The target is a lasso peptide biosynthesis PqqD family chaperone from Micromonosporaceae.

Target sequence: MTLRLHDDIVLNETEYGAVLLNQRRGTYWQLNPTGTAIIKAMLENDDVEATAKVLAERFDVDFERACQDVRSLVAEMQAAGAFR

Starting nanobody, numbered sequentially along the chain: QVQLQESGGGLVQAGGSLRLSCAASGSSISLYRMGWYRQAPGKEREQVAGISSGGSIYYADSVKGRFTISRDNDTVYLQMNSLKPEDTAVYYCAAERLRVSPFILAALYWGQGTQVTVSS

The predicted pose of the binder on its target:
């Protein structure tokens, strides 16, 4: 099972992170660099612990906090309707 | 996860009045900047009114003096008086917020729209 964006939603990388845009409705979410890294990695691998390990190394943060952040952001975007 | 639903549109004669309502659900809109937008066929969507979380109000020049925006808890209103045929459009409610969460810098949500038709 792979985490996938809703059919109407695209992720566009920016110099500030990324924007997820629902092209049909115009709804959007602007992510910062850390949030962008989380969402991109989860879309590629749907693996909280692997994603958190990359975050912990790249951003020099505690692994357990990184896991919490990954789960929290994915849950927030799921509730907002970003994923199928 | 803000869901917006407009109501109050319809057919009205020029010079008449309508009051649009926008009900928010899912999450509180107390920290959101709310706006009313309209889109006529073949035209770009334009903002006609806005109200910040702190109560600052904006009106487009084309509606100043005729339209009044207000908010009450999780509902936003647009009172439209002295309507003209050129006000004919689909009217959309929108909610925008900055600093949504640690990783989400901004979010924008749209309602589904309500048709306003002003006959001459």
């Amino acid at each position: 099972m792979t985490l996938r964006l809703h059919d109407d939603i695209v992720l566009n990388e920016t110099e500030y992170g990324a924007v997820l845009l629902n092209q049909r409705r115009g709804t959007y979410w602007q992510l910062n660099p850390t949030g962008t890294a989380i969402i991109k990695a989860m879309l590629e691998n749907d693996d909280v612990e692997a994603t958190a390990k990359v975050l912990a190394e790249r951003f020099d943060v505690d692994f357990e906090r990184a896991c919490q952040d990954v789960r929290s952001l994915v849950a927030e975007m799921q509730a907002a309707g970003a994923f199928r | 996860q803000v869901q917006l639903q407009e109501s109050g549109g319809g057919l009205v004669q020029a010079g008449g009045s309508l009051r649009l309502s926008c009900a928010a659900s899912g999450s509180s809109i107390s920290l959101y900047r709310m706006g009313w937008y309209r889109q006529a066929p073949g035209k770009e969507r334009e903002q006609v009114a806005g109200i910040s979380s702190g109560g600052s109000i904006y009106y487009a020049d084309s509606v100043k003096g005729r339209f009044t925006i207000s908010r009450d808890n999780d509902t936003v209103y647009l009172q439209m008086n002295s309507l003209k045929p050129e006000d004919t459009a689909v009217y959309y409610c929108a909610a925008e917020r900055l600093r949504v969460s640690p990783f989400i810098l901004a979010a924008l949500y749209w309602g589904q729209g309500t048709q306003v038709t002003v006959s001459s």

All structures and binding effects described here are computed, and none has been measured.

What does F103→L + Y109→M do to the nanobody's CDR3 loop? F103 rests against target helix residues T34, G35, I38, D69 and L73, while Y109 touches target T27 and hydrogen-bonds to W29.

Prediction: The design comes out far behind the start, with no reliable binding pose. Losing two aromatic rings probably costs packing at both sites.

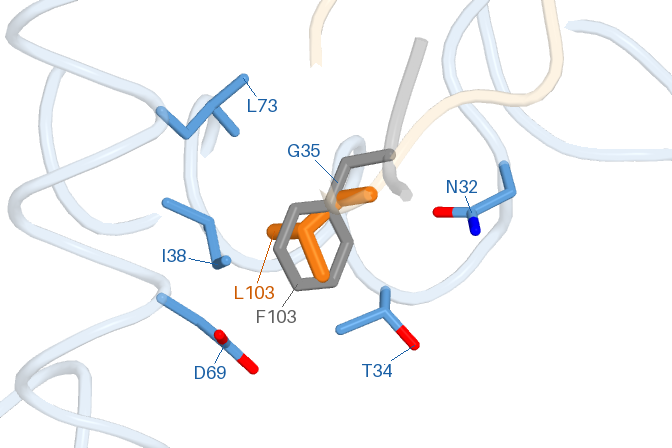
F103→L, with the old side chain gray, the new one orange, and target residues including I38 and L73 blue. The close-ups each come from a single predicted structure, whose polar contacts are dashed; the text goes by what most predictions agree on, which may be fewer bonds.

How about L105→F + Y109→R? L105 lies along target Q30, L31 and N32, and Y109 against target W29.

Prediction: This pair is predicted to destabilize the complex greatly, leaving its arrangement uncertain. Either the added bulk or the new charge could be responsible.

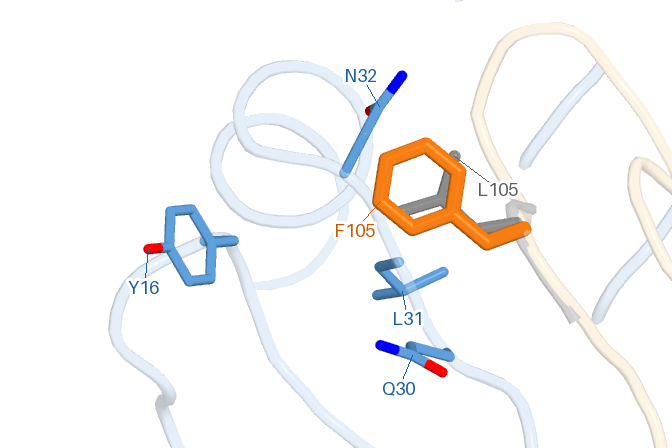
L105→F beside target Y16, Q30, L31 and N32.

What follows from L108→M + Y109→K? L108 touches target Y28 and pairs with its backbone, next to Y109's contacts with target T27 and W29.

Prediction: The design falls far behind and cannot be placed reliably. Two flexible side chains may fit this target strand less snugly.

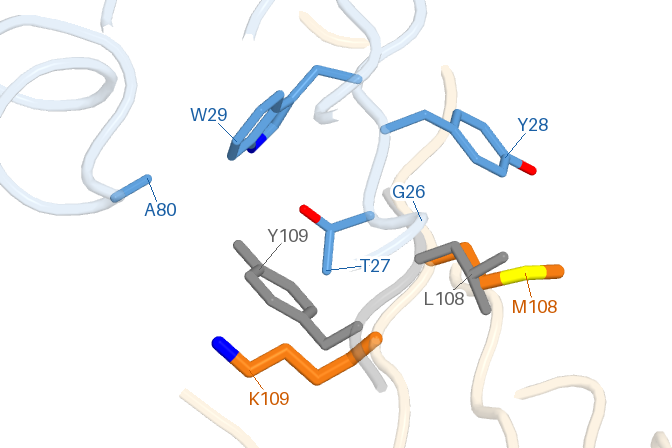
L108→M + Y109→K near target T27, Y28 and W29.

Where does S56→T + L105→K land? S56, in CDR2, has no lasting target contact, whereas L105 pairs with the backbone of target Q30 and touches L31 and N32.

Prediction: It comes out ahead and becomes the running best, so both substitutions carry forward. K105 keeps leucine's contacts, and T56 stays off the interface. Lysine's hydrocarbon stem may preserve packing while its charge faces water, but neither substitution can be credited alone.

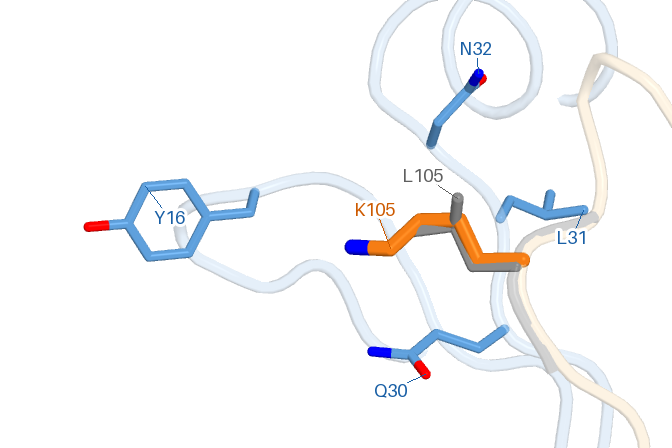
L105→K beside target Y16, Q30, L31 and N32.

Does F103→L + Y109→D help or hurt? F103 sits against the target's helices, and Y109 against target T27 and W29.

Prediction: The design lands far behind the running best, without a dependable pose. Leucine offers less surface than phenylalanine, and short, charged aspartate is probably a poor neighbor for tryptophan's ring.

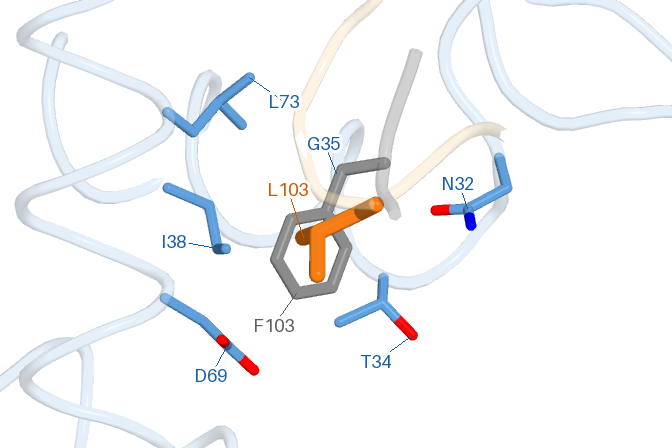
F103→L among target T34, G35, I38, D69 and L73.

What happens with P102→V + Y109→H? P102's backbone hydrogen-bonds to target N32, and Y109 bonds to target W29.

Prediction: Strong destabilization is predicted, and no trustworthy contacts emerge. Valine may loosen a turn that proline holds, while histidine may lack tyrosine's reach.

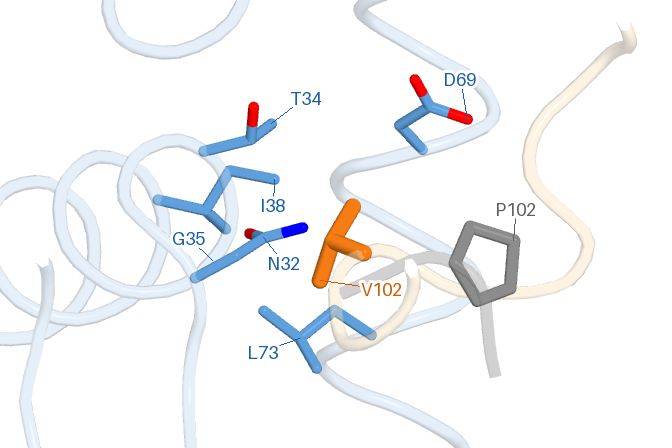
P102→V with target N32, T34 and G35.

Can Y58→N + L98→K make a difference? Neither Y58 in CDR2 nor L98 in CDR3 touches the target consistently.

Prediction: The design comes out ahead, and both substitutions join the running best. Neither new residue makes a lasting target contact, so the contacts do not explain the gain.

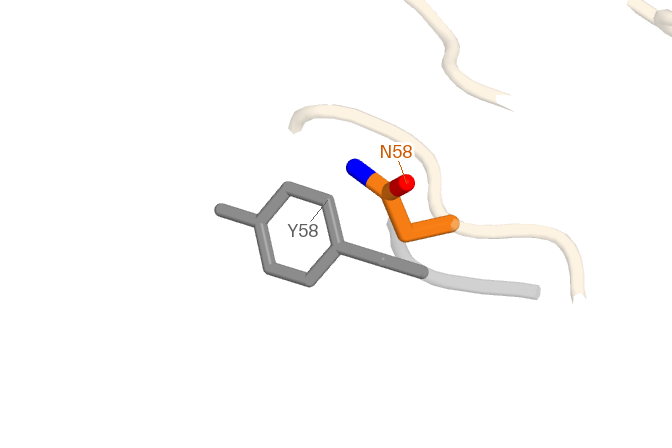
Y58→N, with no target residue near enough to draw.

How does L108→E + Y109→H fare? The original pair lies along target T27, Y28 and W29.

Prediction: It trails far behind the new running best, its placement unresolved. Glutamate may suit target Y28's ring less than leucine does, though the accompanying histidine could also account for the loss.

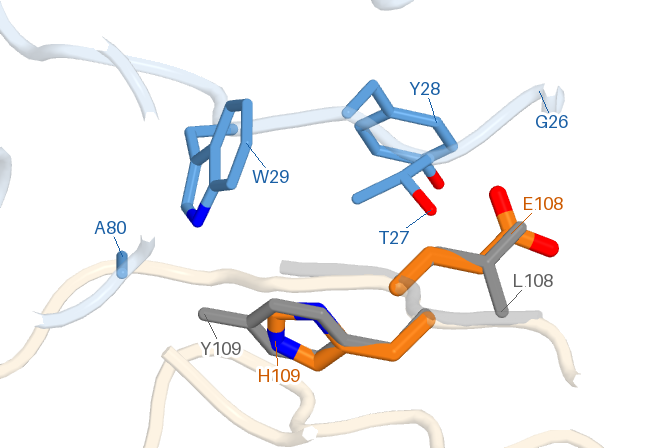
L108→E + Y109→H, overlaid on the earlier pose, near target T27, Y28 and W29.

What about K105→Q + A107→L? K105 contacts target Q30, L31 and N32, while A107 only grazes target Y28 and W29.

Prediction: These substitutions are predicted to destabilize the complex substantially. L107 now presses on target W29, but Q105 loses target L31. Binder I104 also loses target W29 and M77, and binder Y109 loses its hydrogen bond. The larger leucine may be crowding its neighbors out of place.

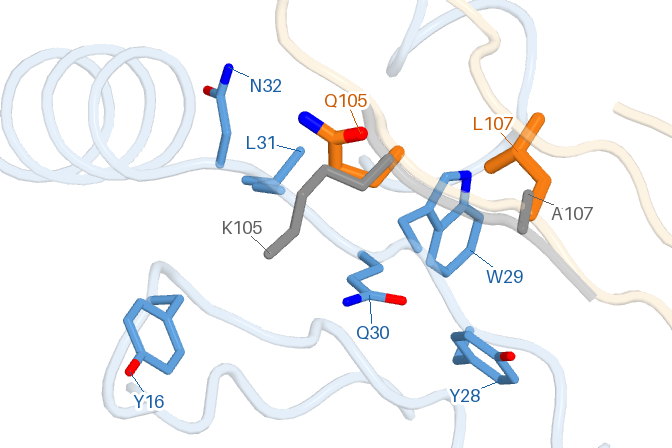
K105→Q + A107→L along target Y28 through N32.

What is the effect of F103→A + L108→Y? F103 reaches target I38 and L73, and L108 leans on target Y28.

Prediction: The result is far behind, with no credible docked structure. Alanine would leave most of phenylalanine's space empty, and tyrosine's separate effect is unknown.

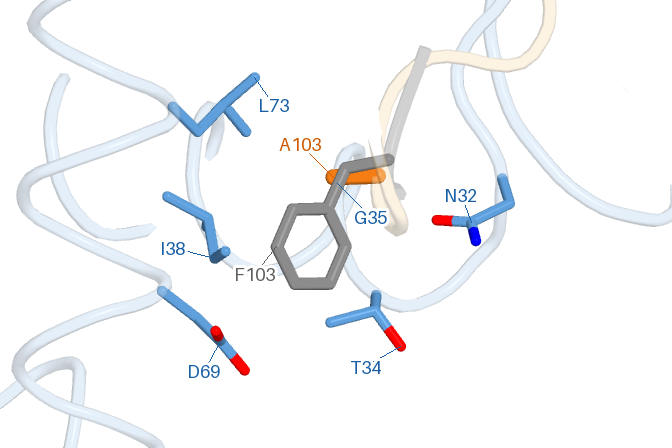
F103→A facing target T34, G35, I38 and L73.

How does the complex respond to L108→I + Y109→M, where the existing residues cover target T27, Y28 and W29?

Prediction: A large destabilization is expected, and the binding geometry is unclear. Isoleucine branches closer to the backbone and methionine lacks tyrosine's ring and hydroxyl, so hydrophobicity alone may not suffice.

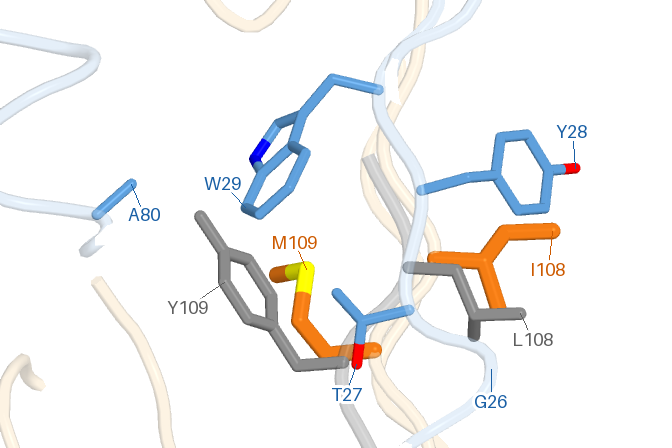
L108→I + Y109→M near target T27, Y28 and W29.

What comes of S101→E + P102→D? S101 hydrogen-bonds to target E76, and P102's backbone to target N32.

Prediction: This design comes out far behind. D102 keeps the backbone bond, but E101 has no steady partner, and binder I104 loses target E76 and M77. Repulsion between the new acids and target E76 is a plausible cause.

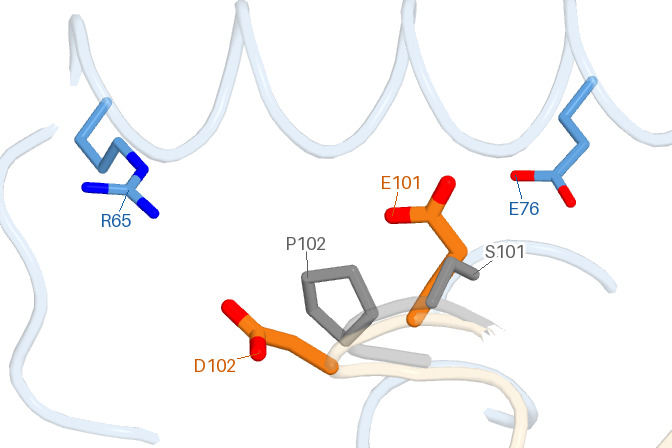
S101→E + P102→D with target R65 and E76.

Where does P102→N + I104→N lead? P102 bonds to target N32, while I104 nestles among target W29, L73, E76 and M77.

Prediction: The pair is predicted to destabilize the complex severely, and no pose is convincing. Asparagine at 104 would put a polar amide into a largely oily patch, probably without good hydrogen-bond partners.

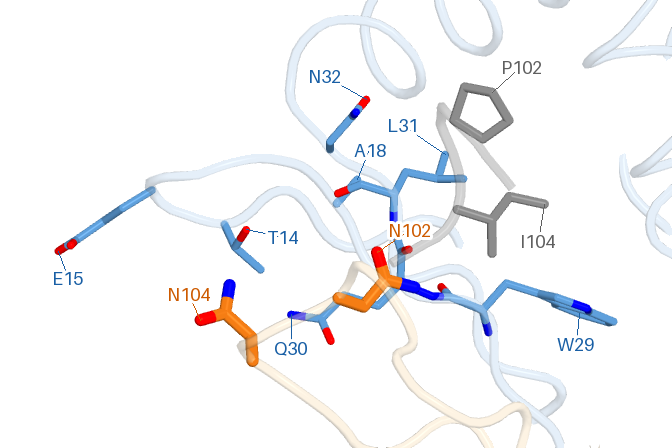
P102→N + I104→N, overlaid on the earlier pose, with target residues including W29, L31 and N32.

And I104→F + Y109→R? Both existing residues touch target W29, with I104 also reaching target L73, E76 and M77.

Prediction: The design finishes far behind, its contacts uncertain. Phenylalanine may be too bulky for the space between the target's strand and helix, although replacing Y109 could be enough by itself.

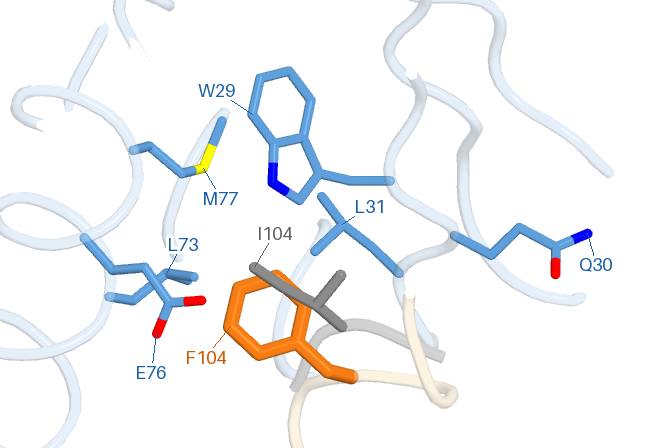
I104→F among target W29, L73, E76 and M77.

What does S101→A + A107→W bring? S101 bonds to target E76, and A107 just brushes target Y28 and W29.

Prediction: Marked destabilization is predicted, with no settled binding mode. Alanine removes a hydrogen-bonding hydroxyl, and tryptophan may crowd position 107, as leucine seems to.

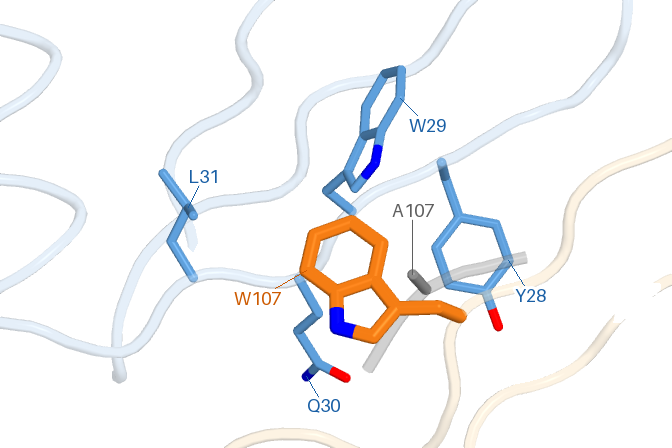
A107→W, overlaid on the earlier pose, beside target Y28, W29, Q30 and L31.

How does F103→I + Y109→F compare? F103 lies against the target's helices, and Y109 both touches and hydrogen-bonds to target W29.

Prediction: It comes out far behind and has no reliable placement. Isoleucine's different shape, the missing tyrosine hydroxyl, or both may be the cause.

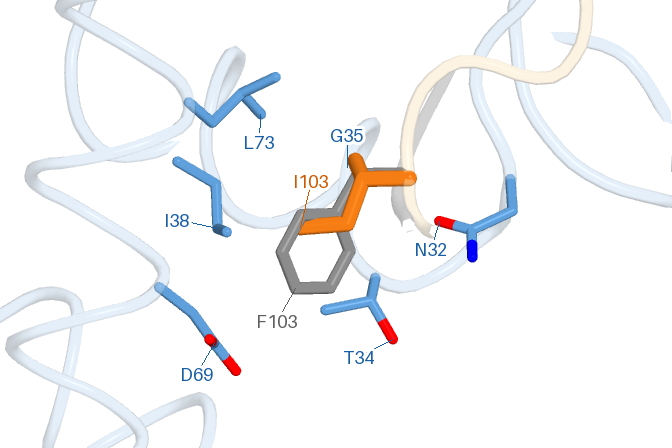
F103→I facing target T34, G35, I38 and L73.

What happens with F103→Q + Y109→M? F103 contacts target T34, G35, I38, D69 and L73 and pairs with N32's backbone, while Y109 engages target T27 and W29.

Prediction: The design comes out behind. Q103 keeps all of phenylalanine's contacts except target I38, and M109 retains only target T27. Reduced packing and the lost bond to target W29 probably matter, though why this pair suffers less than F103→L + Y109→M did on the starting design is unclear.

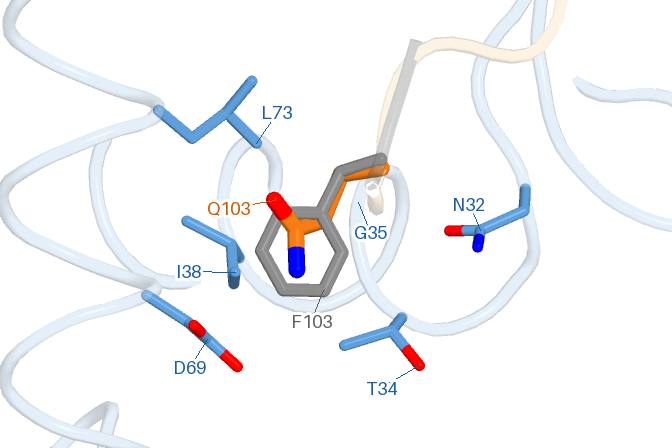
F103→Q with target N32, T34, I38, D69 and L73.

What does S101→H + F103→Y do? S101 bonds to target E76, and F103's ring lies beside target I38, D69 and L73.

Prediction: The design falls far behind the running best. H101 trades target E76 for hydrogen bonds to S72 and the L73 backbone. Y103 keeps its predecessor's contacts and adds a bond to target D69, and binder V100, I104 and A107 gain contacts too. These additions do not explain the loss, which might reflect the missing E76 bond or the cost of burying polar groups.

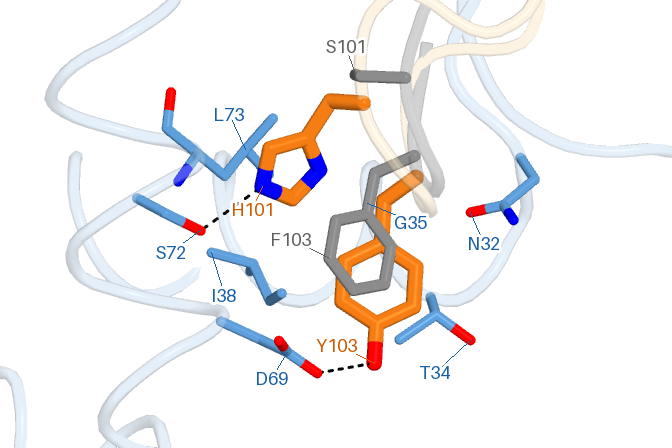
S101→H + F103→Y near target I38, D69, S72 and L73.

The overall best design carries S56→T + Y58→N + L98→K + L105→K. It comes out far ahead of the start in the prediction, with moderate confidence in its modelled interface.

Final sequence: QVQLQESGGGLVQAGGSLRLSCAASGSSISLYRMGWYRQAPGKEREQVAGISSGGTINYADSVKGRFTISRDNDTVYLQMNSLKPEDTAVYYCAAERKRVSPFIKAALYWGQGTQVTVSS

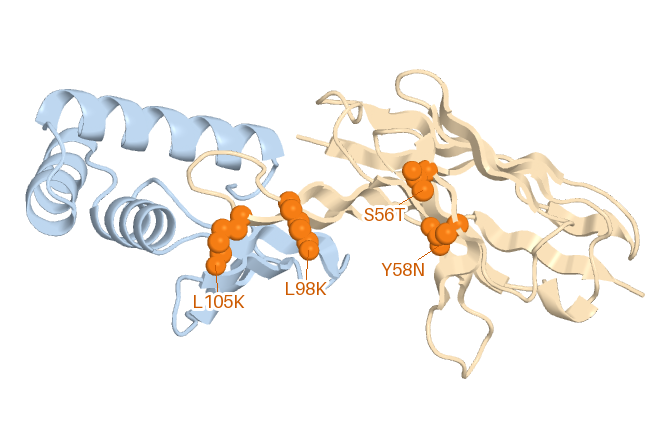
The final complex, with the target pale blue, the binder pale orange, and side chains that differ from the start as orange spheres.

The predictions favor a CDR3 that runs along the target's strand, with binder residues 103, 105, 106 and 108 pairing backbone to backbone with target N32, Q30 and Y28. They favor phenylalanine at 103 against the helices, isoleucine at 104 between target W29 and M77, and tyrosine at 109 bonding to target W29. Around these, they favor keeping serine at 101 for target E76, proline at 102, small alanine at 107 and leucine at 108. Position 105 accepts lysine, and the other retained substitutions lie off the interface.

The changes to avoid, on these predictions, are acids at 101 and 102, bulk at 107, and replacements for F103, I104 or Y109. Because the substitutions all come in pairs, each preference for a single position remains an inference.